# Nanobody design against a nucleotidyl transferase domain protein

The target is a polymerase nucleotidyl transferase domain-containing protein from Planctomycetota.

Target sequence: MALVCRDAIRAKYPTARIVLYGSYARGQAGPESDLDLLVLLDEDVTPEKKRIIRDMLYDIGLAEDFVISVIIRSVEKWNSPISQAMLLYRIIQQEGIQVA

Starting nanobody, numbered sequentially along the chain: QVQLQESGGGLVQAGGSLRLSCAVSGSISDKYVMDWYRQAPGKQRELVASLLSSGITGYADSVKGRFTITRDNAKNTVYLQMNSLKPEDTAVYYCHAVVSRRGGGREYDFYWGQGTQVTVSS

Modelled complex:
Amino acid sequence: MALVCRDAIRAKYPTARIVLYGSYARGQAGPESDLDLLVLLDEDVTPEKKRIIRDMLYDIGLAEDFVISVIIRSVEKWNSPISQAMLLYRIIQQEGIQVA
Amino acid sequence: QVQLQESGGGLVQAGGSLRLSCAVSGSISDKYVMDWYRQAPGKQRELVASLLSSGITGYADSVKGRFTITRDNAKNTVYLQMNSLKPEDTAVYYCHAVVSRRGGGREYDFYWGQGTQVTVSS
């Protein structure tokens, strides 16, 4: 699932990095677990770019009857001191799987 | 009860080929997503290949063009054909299935195989 999501996103944002995290990355996904993805763009993240990516992932999830939860950040903001202090950053560092 | 059993691992020289199998037994819905993961000692688990219920596939960049995931519905088995193997491909390979529960509602069951060792020597 995550590799197909990556391919769809990279068709429009070729340098996008995708990270799988949460219960899926830990191998502990349950019956109602979402597929949790972090998307990092090498450009500013606008409301329009968020909408485009969310629509792509919604369509993939709908076709497979699957819920995909996505967080979209620029690489620059993700690497900022503020982001590095956040719990999500720690979760990604501890358990994130690069969808390379 | 659904069970996944990997087979086909072993020792192979660099440049060689192996075909991994993931046999699915028990009561399973007609829709499932199959993933292959691998994990080398001391490394994080990697997502290697995916086959969606629709037939769409995805591959890690490190294996694109060398690995192919396919499904044989008659045998209820998913395969990972691994060509042009490299020492870096050495890992335990796991199949993982995500099965949509009948009745909809985005409820899923998740199944792991026990893993099969692949060792690629130079």
């Amino acid at each position: 699932m995550a590799l197909v999501c990556r391919d769809a996103i990279r068709a429009k944002y070729p340098t996008a990095r995708i990270v799988l995290y949460g219960s899926y990355a830990r191998g502990q996904a349950g019956p109602e677990s979402d597929l949790d993805l972090l998307v990092l763009l090498d450009e500013d993240v606008t409301p329009e770019k968020k909408r485009i990516i969310r629509d792509m992932l919604y369509d993939i999830g709908l076709a497979e009857d699957f819920v995909i939860s996505v967080i979209i950040r620029s690489v620059e903001k993700w690497n900022s001191p503020i982001s590095q202090a956040m719990l999500l950053y720690r979760i990604i560092q501890q358990e994130g799987i690069q969808v390379a | 009860q659904v069970q996944l059993q990997e087979s086909g691992g072993g020792l192979v020289q660099a440049g060689g080929s192996l075909r991994l199998s993931c046999a699915v037994s028990g009561s399973i819905s007609d829709k499932y997503v199959m993933d292959w993961y691998r994990q080398a000692p001391g490394k994080q688990r990697e997502l290697v290949a995916s086959l969606l219920s629709s037939g769409i596939t995805g591959y890690a960049d490190s294996v694109k063009g060398r690995f192919t995931i396919t499904r044989d519905n008659a045998k209820n088995t998913v395969y990972l054909q691994m060509n042009s193997l490299k020492p870096e491909d050495t890992a335990v390979y796991y199949c993982h299935a995500v099965v949509s529960r009948r009745g909809g509602g985005r409820e899923y069951d998740f199944y792991w195989g026990q893993g099969t060792q692949v060792t690629v020597s130079s």

All structures here are computed, so every effect on binding is a prediction rather than a measurement.

## Design 1: I56V + G58Q + V98M + F110I

These mutations are predicted to weaken binding severely. In the starting nanobody, CDR2 residue I56 rests against target V4, and G58 lies near target L3, V4 and D7. In CDR3, V98 and F110 share target Y24. The variant has no reliable docked position, so the loss cannot be traced to one mutation. The starting sequence remains the parent.

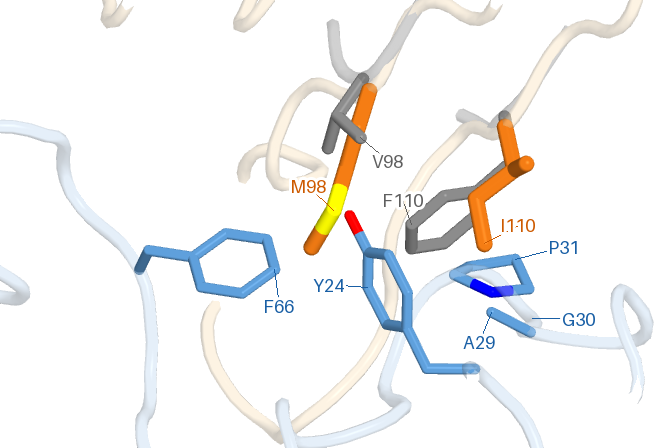
F110I and V98M, overlaid on the earlier design's pose near target Y24, A29 and F66, with old side chains gray, new ones orange and target residues blue. Only one of the repeated predictions is pictured each time, with dashes for its possible hydrogen bonds; the text goes by what most predictions agree on, which may be fewer bonds.

## Design 2: L52N

For L52N, the predicted effect is strongly negative. The CDR2 leucine lies against target M1, V4 and E64, whereas the asparagine variant cannot be placed with confidence. A polar amide is probably a poor partner for the nonpolar side chains of M1 and V4.

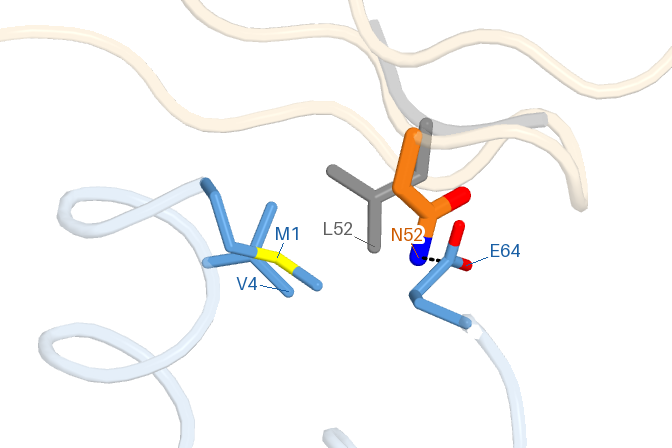
L52N beside target M1, V4 and E64.

## Design 3: S54K + R106I

This pair ranks lower than the parent sequence. CDR2 residue S54 hydrogen-bonds to target E64 through both backbone and side chain. Lysine keeps the backbone bond and reaches target A63, but forms no salt bridge to replace the hydroxyl's bond. In CDR3, I106 gives up the arginine's contact with target V67 and only grazes P31 and E32. Either loss could be responsible.

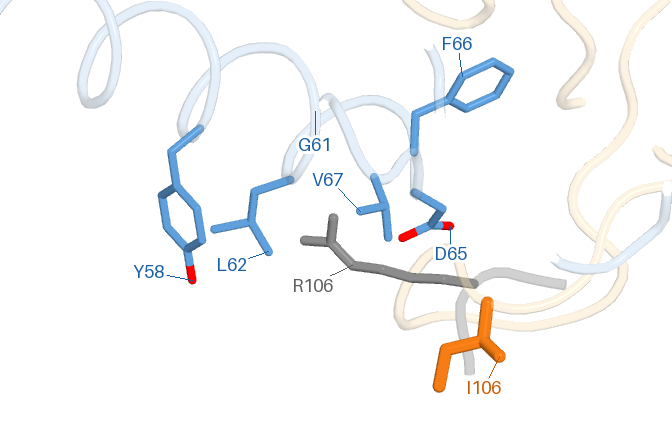
R106I near target D65, F66 and V67.

## Design 4: S54P + S100H + R106G + Y108T

The combination is predicted to destabilize the complex greatly, and no dependable pose emerges. Proline lacks both the hydroxyl and the backbone NH that S54 can offer target E64. The CDR3 mutations alter S100, which bonds to target D65; R106, which touches target V67; and Y108, which lies along target D65 and F66. Disturbing both loops may simply remove too much support.

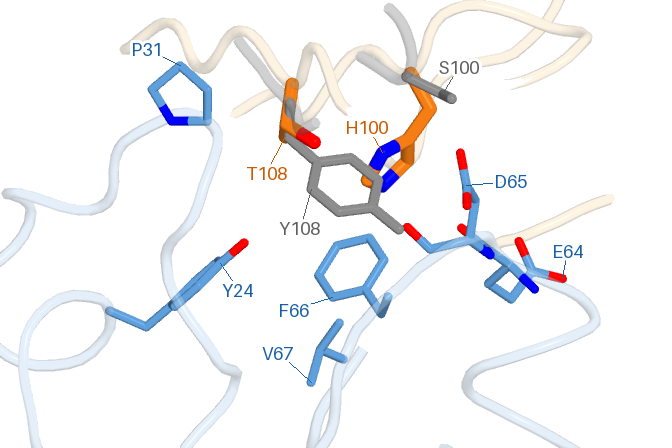
Y108T and S100H near target P31, D65 and F66.

## Design 5: G58A + E107P

Together, G58A and E107P are predicted to strengthen binding. In CDR2, the added methyl group of A58 reaches target L3 and V4, which glycine hardly meets. In CDR3, proline removes a negative charge close to target E32 and sits lightly against P31. Better packing and less repulsion are both plausible contributors. This design becomes the parent sequence.

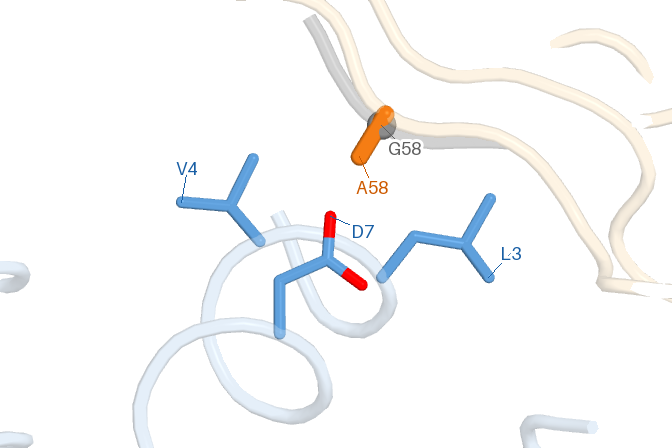
G58A beside target L3, V4 and D7.

## Design 6: F110Q

F110Q leaves predicted binding essentially unchanged. The CDR3 phenylalanine covers target Y24, A29 and G30. Glutamine keeps the Y24 and A29 contacts, loses G30 and hydrogen-bonds to the backbone of target Q28. An aromatic ring therefore seems dispensable here. The parent sequence retains F110.

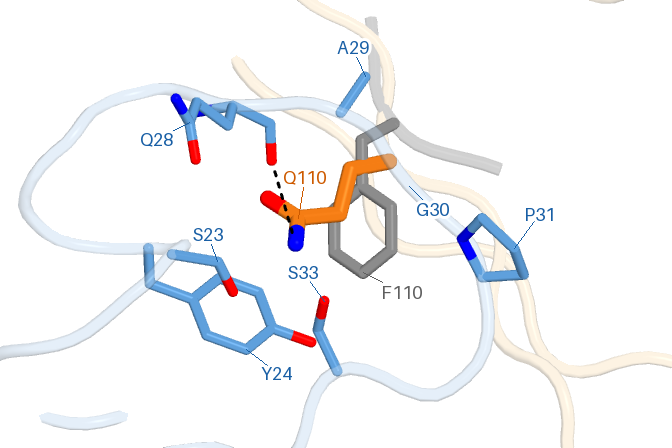
F110Q among target Y24, Q28, A29 and G30.

## Design 7: L52H + Y59F + G105A + Y108L

This design ranks far lower than its parent. H52 still touches target M1 and V4 and gains a hydrogen bond to E64, but its CDR2 neighbors suffer: S50 loses its bond to target M1, and S53 its bonds to E64. F59 keeps the backbone bond to target R6. In CDR3, A105 remains marginal to target D65, while L108 keeps target F66 and trades a bond to E64 for one to P31. The disrupted serines suggest that histidine fits poorly, although it is not tested alone.

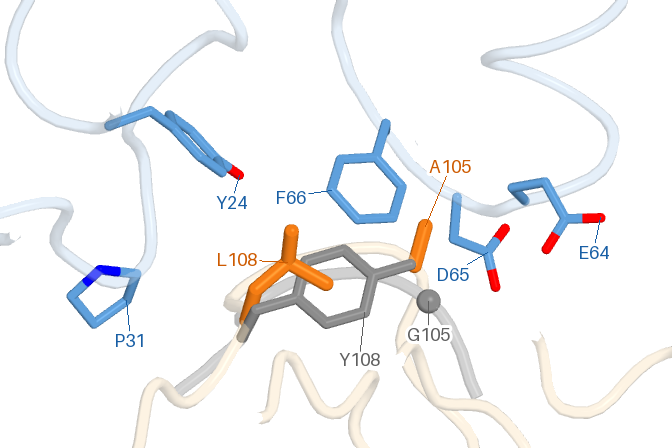
Y108L and G105A near target P31, D65 and F66.

## Design 8: V33W + Y108E

The predicted effect of this pair is neutral. CDR1 residue V33 touches target F66, and tryptophan extends that contact to M1, Y24 and E64. In CDR3, Y108 lies against target F66 and bonds to the E64 backbone, whereas glutamate finds no lasting partner on this acidic stretch. A gain at one position may offset a loss at the other. Neither mutation is kept.

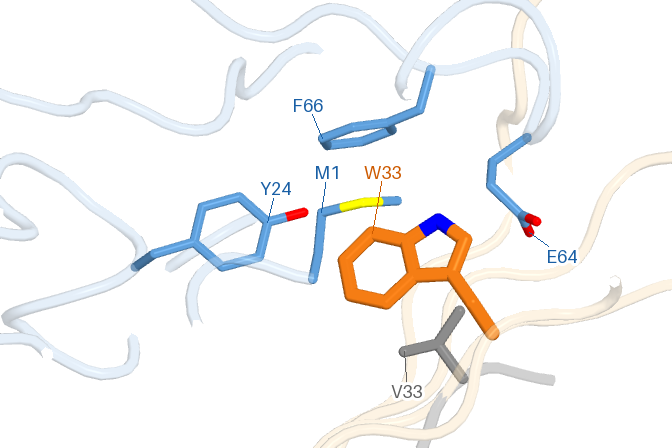
V33W among target M1, Y24, E64 and F66.

## Design 9: Y59F

On its own, Y59F is predicted to stabilize the complex. This CDR2 residue bonds to target R6 through its backbone, so removing the ring hydroxyl leaves that interaction intact. A new backbone bond appears in CDR3, between G105 and target D65, but the local contacts do not explain the gain. F59 joins the parent sequence. Its presence in design 7 shows how a favorable mutation can be masked by its companions.

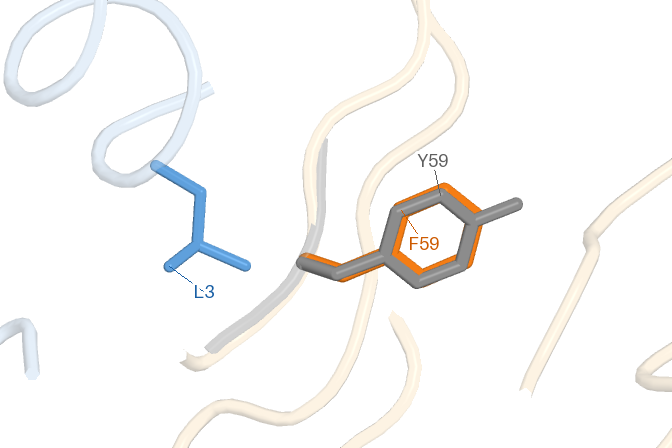
Y59F with target L3.

## Design 10: S100R + P107D

These CDR3 mutations are predicted to weaken binding. R100 forms a salt bridge with target D65, which serine only brushes in the parent, but G104 and G105 lose their backbone bonds to that same residue. D107 gives up proline's contact with target P31 and restores a negative charge beside E32. Repulsion and loop rearrangement may outweigh the salt bridge and the new contacts made by nanobody R106 and Y108.

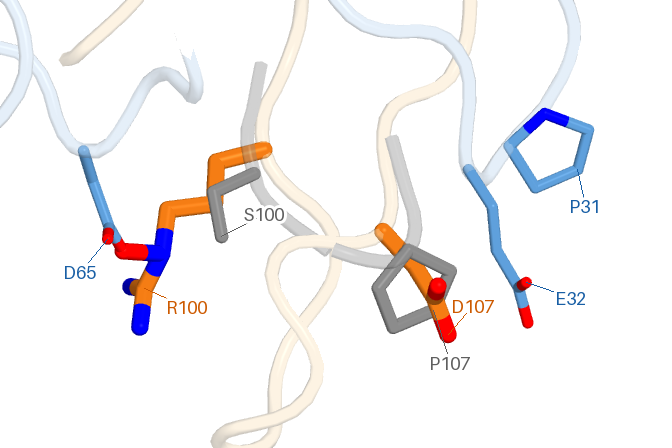
P107D and S100R near target P31, E32 and D65.

## Design 11: L52R

Arginine at position 52 ranks much lower than leucine. It forms a salt bridge with target E64 and stays against V4, but leaves M1. Nanobody V33 and D35 also lose their contacts with target M1, and S53 loses its backbone bond to E64. The long, charged side chain appears to disturb more than its salt bridge repays.

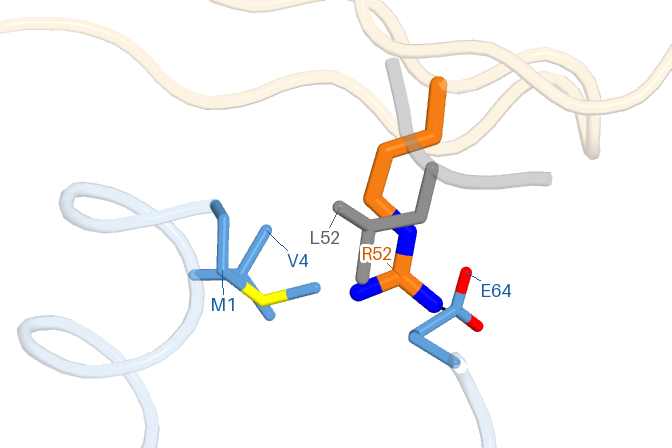
L52R beside target M1, V4 and E64.

## Design 12: A58W

A58W is predicted to destabilize the complex severely. Alanine fits against L3 and V4 in the target's first helix, while tryptophan yields no trustworthy docking arrangement. The space probably admits a methyl group but not an indole ring. Crowding could also have contributed in design 1, which places glutamine here.

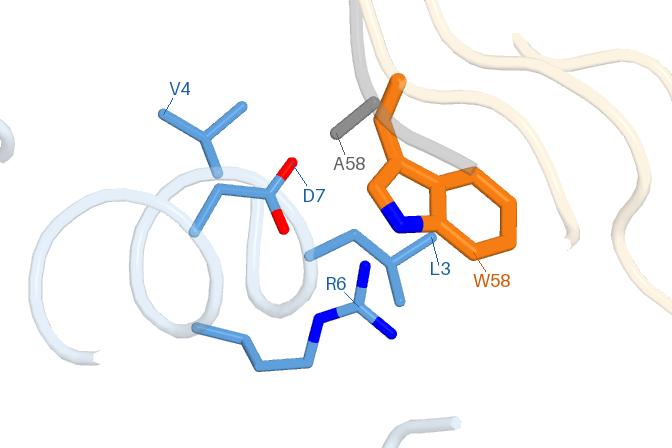
A58W against target L3, V4, R6 and D7.

## Design 13: L52A + G55R + Y108L + F110Q

For this set, the predicted effect is positive. In CDR2, A52 withdraws from target M1 and only skims V4 and E64, while position 55 has no persistent target contact as either glycine or arginine. In CDR3, L108 keeps the backbone bond to target P31 and lies against D65 and F66, giving up tyrosine's contacts with S33 and V67. Q110 preserves phenylalanine's contacts and adds a hydrogen bond to target Y24.

Elsewhere, nanobody L47 reaches target V99, H96 meets Y24, and S100 bonds to D65 as G104 and G105 let go. The smaller side chains may let the surfaces settle together, but no single mutation can be credited. All four enter the parent sequence.

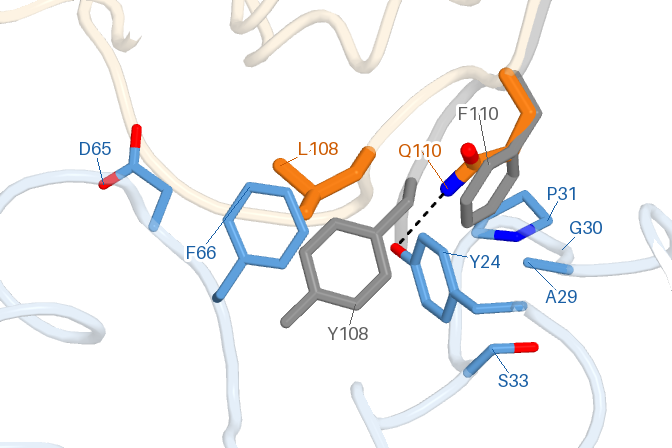
Y108L and F110Q near target Y24, P31, D65 and F66.

## Design 14: A52F

Phenylalanine at position 52 is predicted to weaken binding sharply. It restores packing with target M1, V4 and E64, yet nanobody V33 and D35 lose M1, and framework residue L47 loses target V99. Like histidine and arginine, this bulky side chain seems to make its own contacts at the expense of its neighbors. Hydrophobicity alone is apparently insufficient.

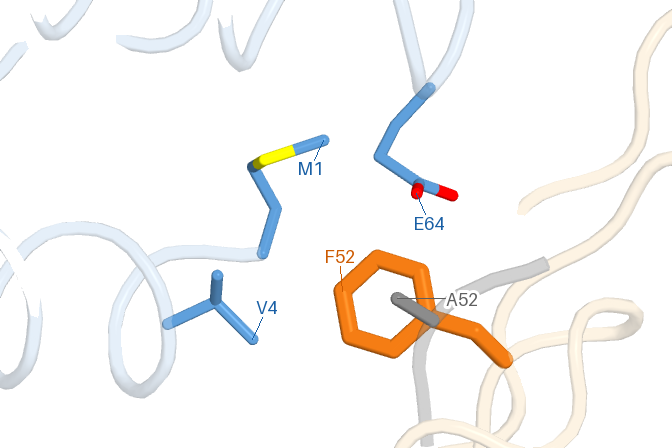
A52F beside target M1, V4 and E64.

## Design 15: D35H + I56V + R106K + Q110H

The variant ranks far below the parent sequence. H35 in CDR1 keeps the bond to target M1, and V56 in CDR2 still touches target V4. In CDR3, K106 adds a salt bridge to target D34, while H110 exchanges a hydrogen bond to target Y24 for one to the G30 backbone. Nanobody K31 loses contact with target A63 and E64, and L47 with target V99. These modest shifts do not clearly account for so large a drop.

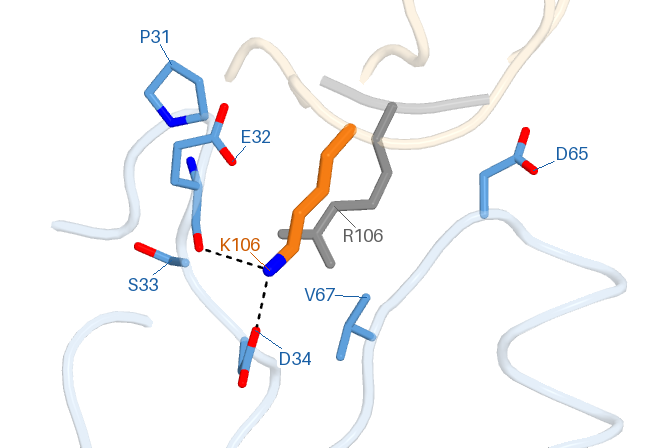
R106K near target E32, D34 and V67.

## Design 16: K31I + F59Y + V98F + L108Y

Here the predicted effect is strongly negative. CDR1 residue K31 forms a salt bridge with target D65, touches E64 and bonds to the A63 backbone; uncharged isoleucine keeps none of this. F59Y preserves the bond to target R6 but reverses a favorable mutation. In CDR3, F98 adds contact with target Y24 while H96 loses it. Y108 bonds to target D65 but abandons P31 and F66, and S100 releases D65. Losing the lysine is one plausible cause among several.

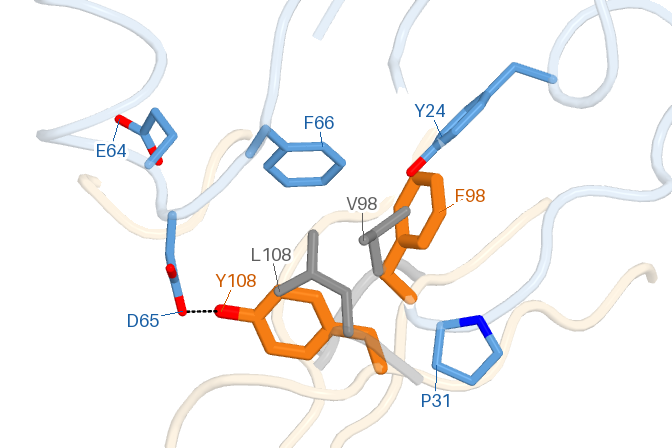
L108Y and V98F near target Y24, P31, D65 and F66.

## Design 17: P107G

P107G is predicted to destabilize the complex. Proline rests against target P31, whereas glycine makes only a glancing contact. Nanobody R101 now reaches P31, but G105 loses its bond to target D65, R106 leaves V67, and Q110 leaves G30. Since glycine adds no charge, proline probably contributes shape and CDR3 rigidity beyond merely replacing an acidic residue. P107 stays.

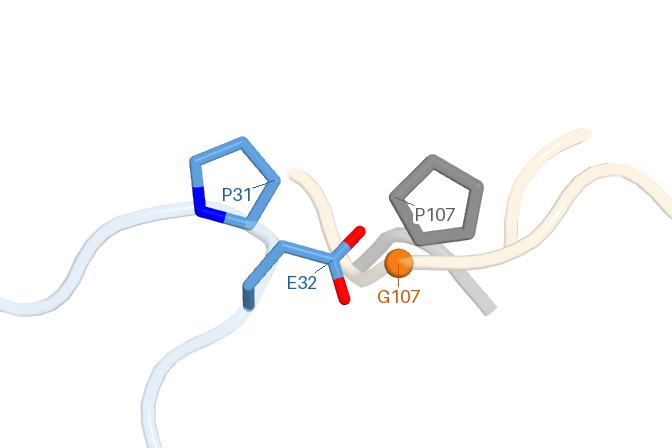
P107G beside target P31 and E32.

## The best sequence

Design 13 ranks highest, far above the starting nanobody, and has a confidently modeled interface. It carries L52A + G55R + G58A + Y59F + E107P + Y108L + F110Q.

Its sequence is: QVQLQESGGGLVQAGGSLRLSCAVSGSISDKYVMDWYRQAPGKQRELVASLASSRITAFADSVKGRFTITRDNAKNTVYLQMNSLKPEDTAVYYCHAVVSRRGGGRPLDQYWGQGTQVTVSS

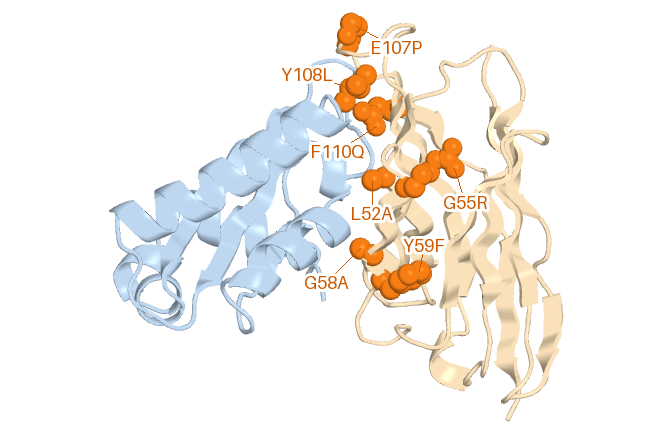
The complete final complex, with the target pale blue, the nanobody pale orange and side chains that differ from the start as orange spheres.

## What the predictions favor

At the target's N-terminus, the predictions favor a close fit with little bulk. Nanobody D35 and S50 bond to the M1 backbone, while L47, I56 and A58 cover L3 and V4. Position 52 suits alanine or leucine; every polar, charged or aromatic replacement tried ranks far lower. Position 58 suits alanine and not tryptophan. Phenylalanine is preferred to tyrosine at 59, and D61 pairs with target R6 and R10.

Around target E64 and D65, the favored partners are the small hydroxyl side chains of S53, S54 and S100 and the positive charge of K31, although these are only mutated in combinations. Target F66 takes nonpolar contacts from V33, V98 and L108. Beside target P31 and E32, position 107 favors proline, with glycine and acidic residues best avoided. Position 110 accepts phenylalanine or glutamine against target Y24.

Above all, the predictions disfavor adding a salt bridge or a large ring at the cost of existing contacts with target M1 and E64.